The target is a universal stress protein from Escherichia.

Target sequence: MIYKNIAVAVAGQDDDTILINKARALAEQNDAYLTIIHIDDINEKMGHGIYMPSCEDVIYGIRTHNREHIQKLASDICNKKLKIRIVPGEMPLSLVKVVNEEQCDLLICGHHQSFIHKLLPSCRELINSLSVNILVIPLP

Starting binder sequence: SLREEKRRILRRFFEHFERELARLAAETDDDDAELDFERFVAEDPEAAELSRRMMELHDFSYDYVKFMAKIMFKKALRNR

Every structure and outcome here comes from a computed prediction of the interface, not from an experiment.

The first mutant carries Phe67Leu, in the binder's fourth helix, and the modelled interface improves. Leucine rests against the same target residues as phenylalanine did, Ile62 and His65. With the partners unchanged, the likely explanation is fit: a smaller, branched hydrophobic side chain may settle against this target helix more easily than a flat ring. This mutant becomes the running best.

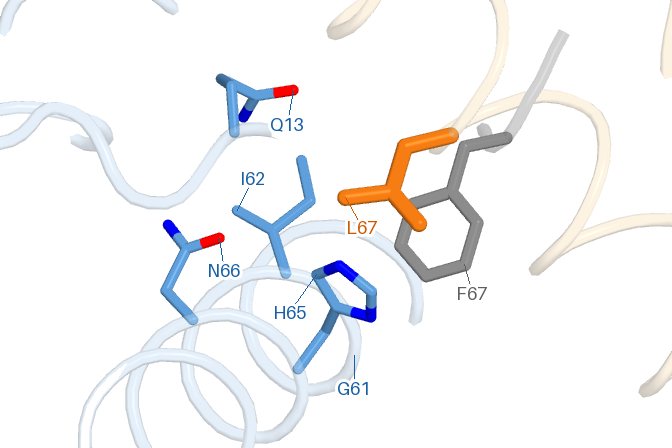
Phe67Leu near target Ile62 and His65, with the old side chain in gray, the new one in orange and target residues in blue. Dashes in these pictures mark polar contacts in a single prediction; some don't hold up in repeat predictions, and the text doesn't count them.

Asp31Pro and His58Phe together leave the ranking about where it was. Binder position 31 lies in a loop and has no consistent target contact as either residue. His58, in the third helix, hydrogen-bonds to the backbone of target Lys45, whereas phenylalanine cannot form that bond and only grazes the lysine. Binder Asp59 also loses its backbone hydrogen bond to Lys45 but reaches target Lys118. Neither substitution is kept.

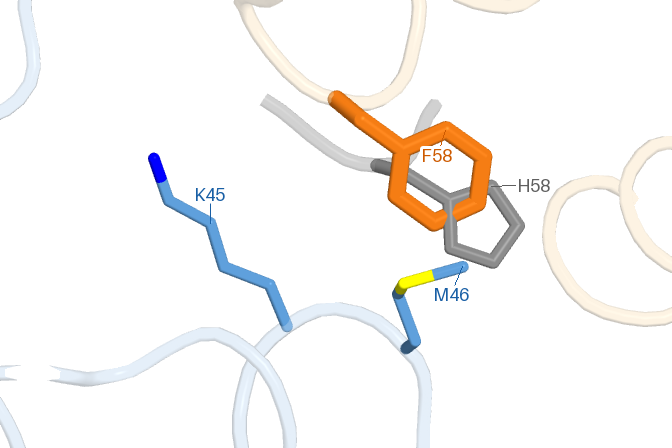
His58Phe beside target Lys45 and Met46.

With His58Trp and Met68Phe, predicted binding is again essentially unchanged. Tryptophan exchanges the histidine's hydrogen bond for packing against target Lys45. In the fourth helix, Phe68 keeps the methionine's contacts with target Val58 and Ile62 and adds Met46, but binder Asp59 and Phe60 lose contacts with Lys45. The larger rings seem to be accommodated without net benefit, and the running best stands.

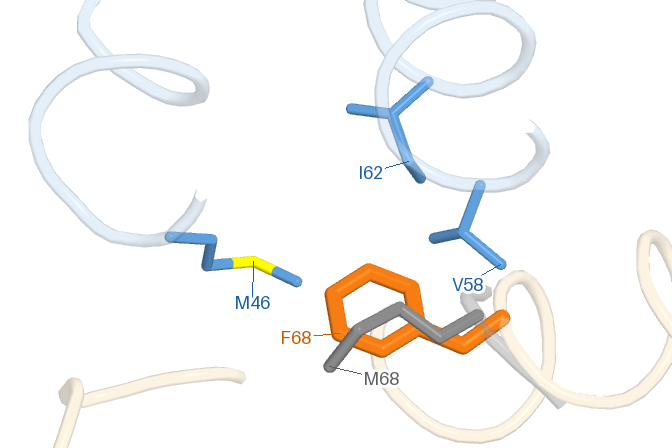
Met68Phe among target Met46, Val58 and Ile62.

The mutant combining Asp63Ser and Tyr64Arg, both in the fourth helix, ranks higher. Binder Asp63 sat close to target Asp14, and neutral serine removes that pairing of negative charges. Tyr64 lay against target Gln13, Ile42 and Ile62. Arginine retains the Ile62 contact while hydrogen-bonding to target Asn66 and the backbone of Ala11 and Gly12. Relief of repulsion and the new hydrogen bonds are both plausible causes, and they cannot be separated here. Both substitutions join the running best.

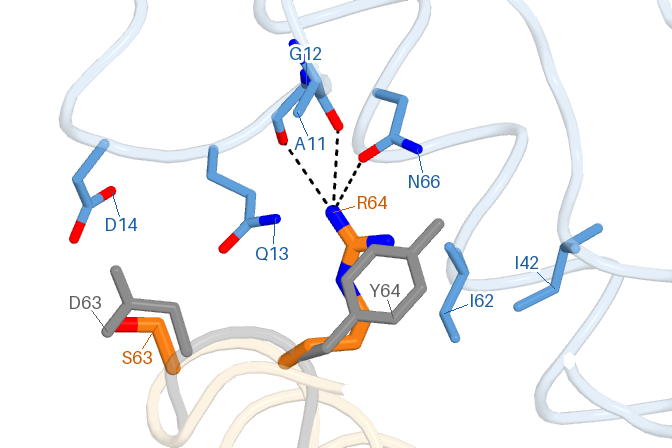
Tyr64Arg and Asp63Ser with target Ala11, Gly12, Gln13, Asp14, Ile62 and Asn66.

Leu10Lys and Arg11Phe, in the first helix, give weaker predicted binding. Binder Leu10 nestled against target Met46 and Ile50. Lysine keeps Met46 and hydrogen-bonds to the backbone of Met46 and Gly47, but gives up Ile50. Phe11 touches target Met52, as arginine did. A charge may be a poor exchange for leucine in this arrangement, although binder Asp59 and Ile71 also lose contacts. The pair is dropped.

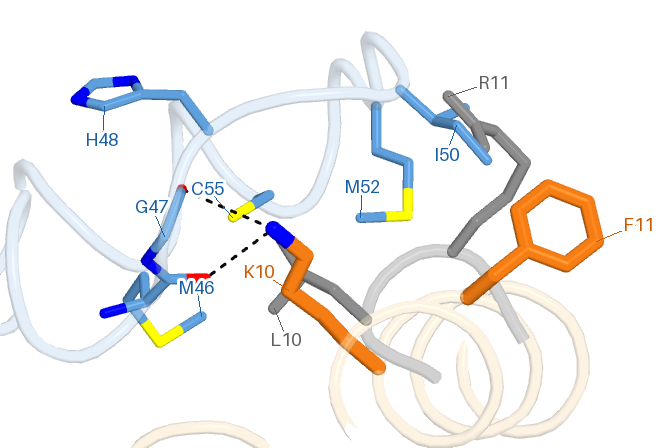
Leu10Lys and Arg11Phe near target Met46, Gly47, Ile50 and Met52.

When His58Gln is paired with Phe60Arg, the modelled interface deteriorates sharply. The binder can no longer be placed on the target with confidence, so there are no reliable new contacts to read. Before the change, His58 bonded to the backbone of target Lys45, and the binder's loop residue Phe60 lay against target Ile42, Lys45 and Met46. Putting a positive charge into that largely hydrophobic spot, beside a lysine, is a plausible cause, but neither substitution is tested alone. Both are discarded.

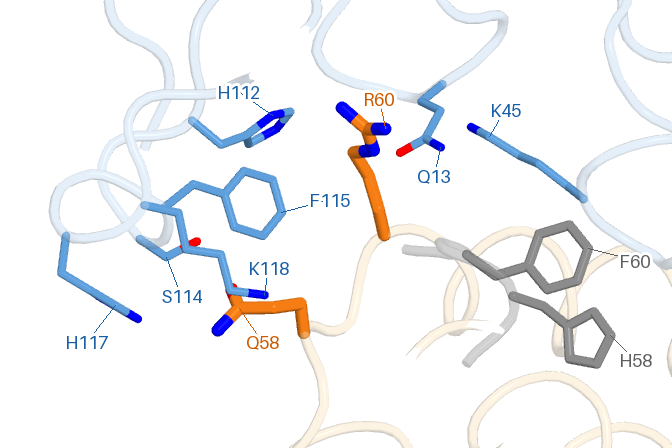
Phe60Arg and His58Gln, with target residues including Gln13, Lys45, Phe115 and Lys118.

Arg7Gln, His58Phe and Lys75Arg together strengthen predicted binding. The binder shifts on the target. In the first helix, Arg7 touched target Ile50 and bonded to the backbone of His48, while Gln7 bonds to the backbone of Tyr51. Phe58 gives up the histidine's bond to target Lys45 and now lies against Met46 and Ile50, hydrophobic partners it did not find in the earlier mutant. Arg75, in the fourth helix, preserves the salt bridge to target Asp57.

Elsewhere, binder Leu10 moves from target Ile50 to Met52, and binder Asp59 forms a salt bridge with target Lys45. The gain may come from this rearrangement as a whole, and all three substitutions are carried forward.

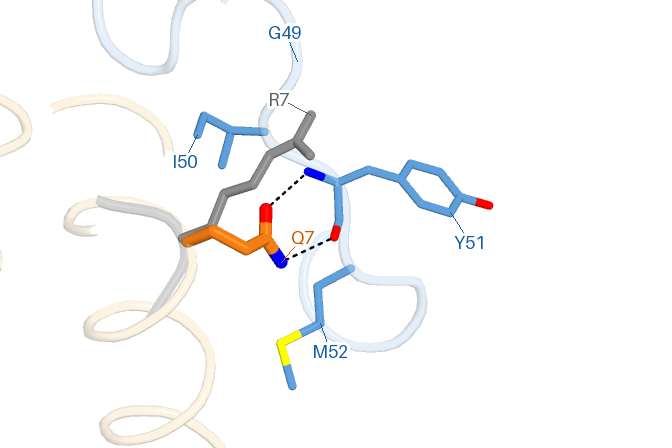
Arg7Gln near target Ile50, Tyr51 and Met52, with the old binder laid onto the new pose.

Arg11Phe with Ser61Pro ranks about level with the running best. Phenylalanine makes fuller contact with target Met52, which Arg11 now only brushes. Position 61, in a binder loop, stays at the fringe of target Gln13. Binder Gln7 picks up target Ile50 as Phe58 loses it. The added packing brings no evident advantage, and the mutant is not kept.

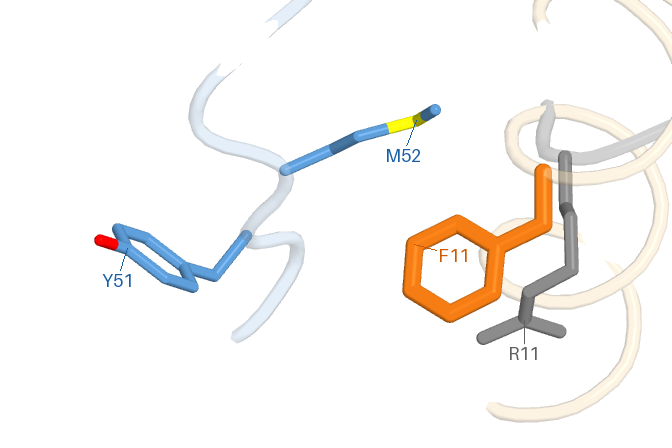
Arg11Phe beside target Tyr51 and Met52.

A mutant with Leu10Lys, Arg11Phe and Ser61Pro also shows little change in predicted binding. Lys10 holds the leucine's contact with target Met52, adds Cys55, and bonds to the backbone of Met46 and His48. Binder positions 11 and 61 hardly reach the target, and Gln7 loses its bond to target Tyr51. Leu10Lys and Arg11Phe ranked lower earlier, so their effect seems to depend on the surrounding sequence and pose. The running best is retained.

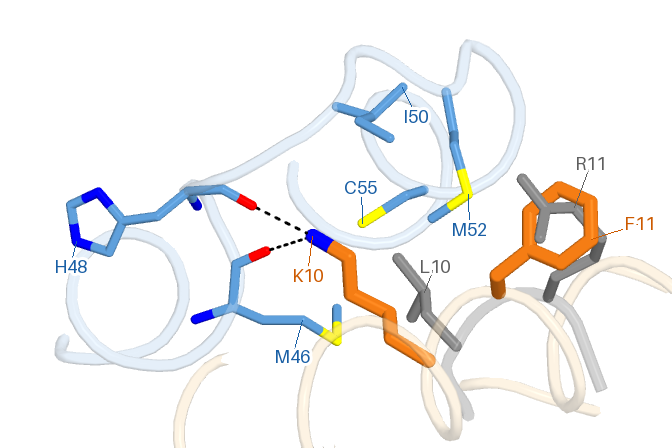
Leu10Lys and Arg11Phe near target Met46, His48, Met52 and Cys55.

The modelled interface deteriorates with Arg11Ala, Arg64Lys and Leu67Met. Binder position 11 remains marginal to target Met52. In the running best, Arg64 now forms a salt bridge with target Asp41 and lies against Ile42. Lysine loses both interactions and ends up near the like charge of target Lys45. Met67 keeps target His65 but loses Ile62. Either fourth-helix change could account for the decline, and none of the three is adopted.

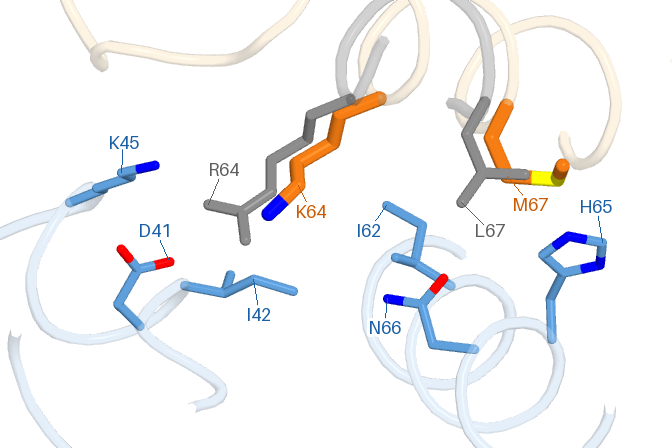
Arg64Lys and Leu67Met with target Asp41, Ile42, Lys45, Ile62 and His65.

Arg75Lys, a single reversion, ranks lower. Both side chains form a salt bridge with target Asp57, yet the pose shifts: binder Gln7 loses target Tyr51, Leu10 moves from Met52 back to Ile50, and Phe58 leaves Met46. Because the substitution comes alone, it shows that arginine is favored here. Its longer reach and broad guanidinium group may offer better geometry toward the aspartate, though the contacts do not establish this. Arg75 stays.

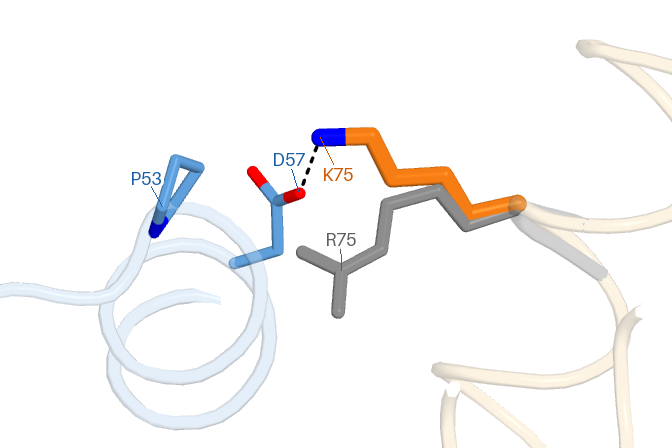
Arg75Lys beside target Pro53 and Asp57, with the old binder laid onto the new pose.

Ser1Gly and Ser61Pro make no appreciable difference to the modelled interface. The binder's first residue has no lasting contact either way, and proline, like serine, only skims target Gln13. Binder Arg64 loses its packing against target Ile42 without evident cost. Neither substitution is carried forward.

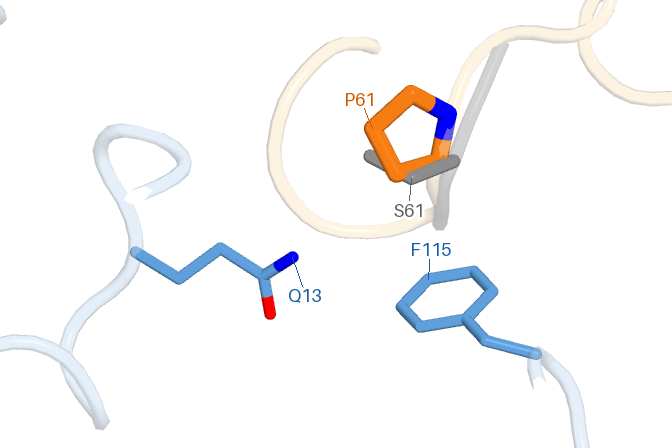
Ser61Pro with target Gln13 and Phe115.

Predicted binding is weaker for the combination of Gln7His, Arg64Gln and Arg75Asn. His7 touches target Ile50 in place of bonding to the Tyr51 backbone. Gln64 leaves target Asp41 and Ile42 to hydrogen-bond with Gln13, and Asn75 meets target Asp57 through a neutral hydrogen bond. The pose also shifts. Losing the salt bridges to these acidic residues is a reasonable explanation, though the blame cannot be divided among the substitutions. The running best is unchanged.

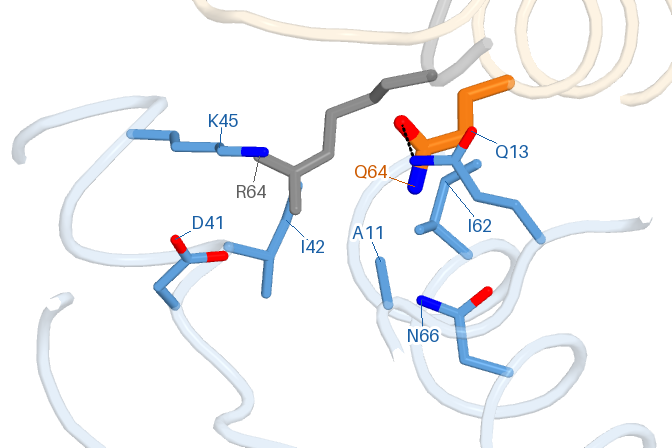
Arg64Gln near target Gln13, Asp41 and Ile42.

Arg3Glu plus Ser63Lys ranks lower. Arg3, in the binder's first helix, rested against target Gly49, while glutamate finds no regular partner. Ser63 touched and hydrogen-bonded to target Gln13. Lysine instead lies against target Asp14 without forming a salt bridge, and the binder shifts. Placing an opposite charge near that aspartate is evidently not enough to benefit this pair, which is set aside.

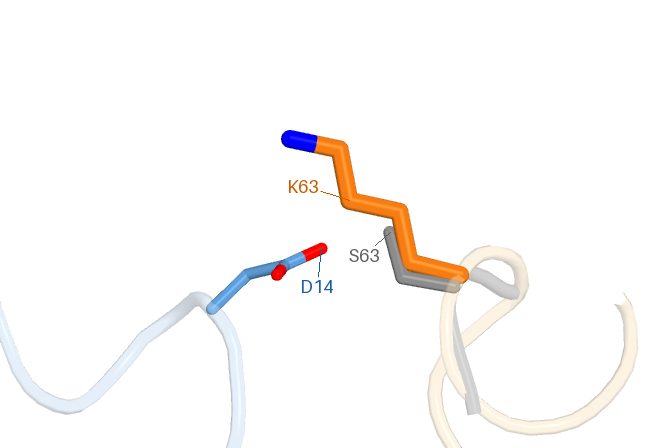
Ser63Lys beside target Asp14, with the old binder laid onto the new pose.

On its own, Ser61Pro leaves predicted binding about the same. Either residue makes only glancing contact with target Gln13, so this binder loop seems to tolerate proline without profiting from it. Packing of binder Phe58 on target Ile50 and of Arg64 on Ile42 disappears, suggesting that neither contact is essential. Serine is kept.

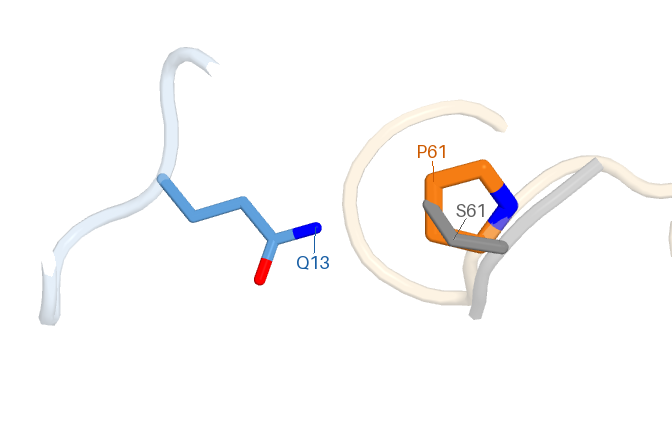
Ser61Pro next to target Gln13.

With Arg3Glu and Gln7Arg, the modelled interface deteriorates. Glu3 again loses the contact with target Gly49, and Arg7 only grazes that glycine instead of bonding to the Tyr51 backbone. The pose shifts, taking binder Phe58 off target Met46 and Ile50. Both mutants containing Arg3Glu rank lower, which casts suspicion on it, but each has a second substitution. This pair is not kept.

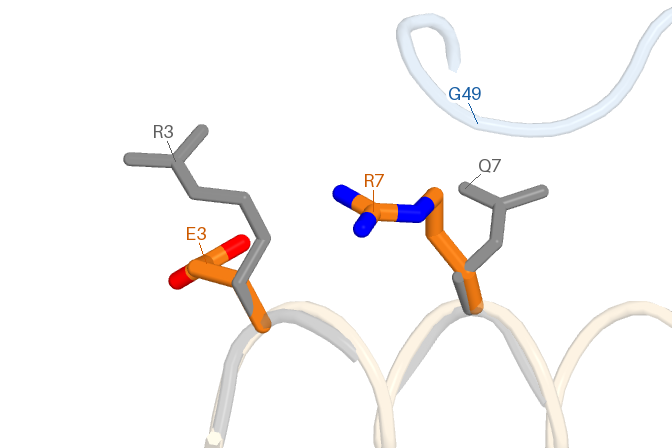
Gln7Arg and Arg3Glu near target Gly49, with the old binder laid onto the new pose.

Lys6Met, in the first helix, ranks about the same as the running best. The lysine bonded to the backbone of target Met46 and touched Ile50, whereas methionine has no stable contact. The pose shifts, and binder Gln7 and Phe58 lose their partners, while binder Phe14 gains target Met46 and Glu18 gains Ser54. Similar losses accompany several lower-ranking mutants, so those losses alone probably do not explain the declines. Lys6 remains.

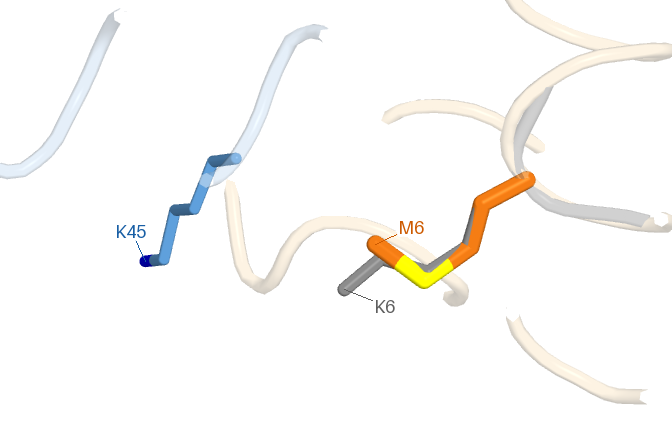
Lys6Met near target Lys45, with the old binder laid onto the new pose.

Phe58Leu with Arg75Lys weakens predicted binding. Leucine only brushes target Lys45, where phenylalanine reached Met46 and Ile50. Lys75 keeps the salt bridge to target Asp57, but binder Gln7 and Leu10 lose target Tyr51 and Met52, respectively. Since Arg75Lys ranks lower by itself, the leucine's contribution is uncertain. Both substitutions are dropped.

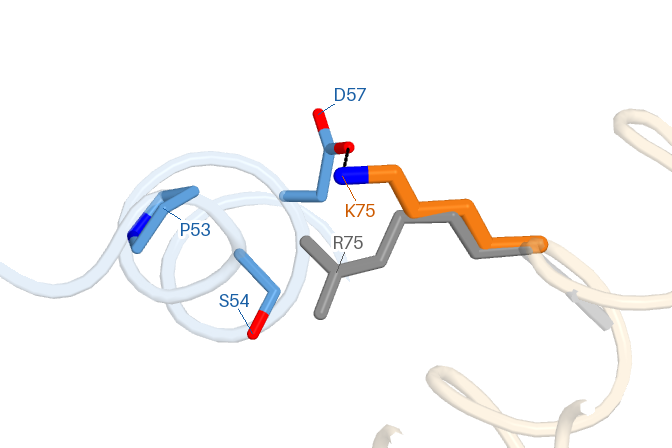
Arg75Lys with target Pro53, Ser54 and Asp57.

The best design overall carries Arg7Gln, His58Phe, Asp63Ser, Tyr64Arg, Phe67Leu and Lys75Arg. It ranks far higher than the starting binder, and its interface is predicted with confidence.

Final binder sequence: SLREEKQRILRRFFEHFERELARLAAETDDDDAELDFERFVAEDPEAAELSRRMMELFDFSYSRVKLMAKIMFKRALRNR

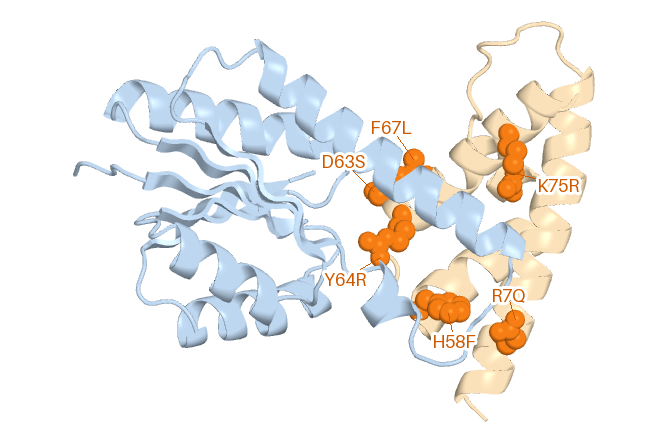
The whole final complex, with the target in pale blue, the binder in pale orange and side chains that differ from the start as orange spheres.

The predictions favor a binder with a hydrophobic center. Binder Phe14 covers target Met52, Ser54, Cys55 and Val58, with Leu10 also on Met52. Binder Leu67, Met68 and Ile71 follow the target helix from Val58 to His65, and Phe58 and Phe60 meet target Met46. Leucine is preferred to phenylalanine at binder position 67, while Phe14 and Ile71 are never varied, so their importance is inferred from contacts alone.

Around that center, the predictions favor well-matched polar side chains on the binder: Arg75 for target Asp57, Arg64 for target Asp41, Asp59 for target Lys45, a small neutral Ser63 beside target Gln13 and Asp14, and Gln7 toward the backbone of target Tyr51. Of these, only the preference for arginine over lysine at position 75 rests on a single substitution. Changes tried at binder positions 1, 6, 11, 31 and 61 bring no gain.

The predictions argue most strongly against Phe60Arg combined with His58Gln. On the more tentative evidence of other combined substitutions, they also favor avoiding aspartate at binder position 63, glutamate at position 3, and replacements for Arg64 that lose the salt bridge to target Asp41.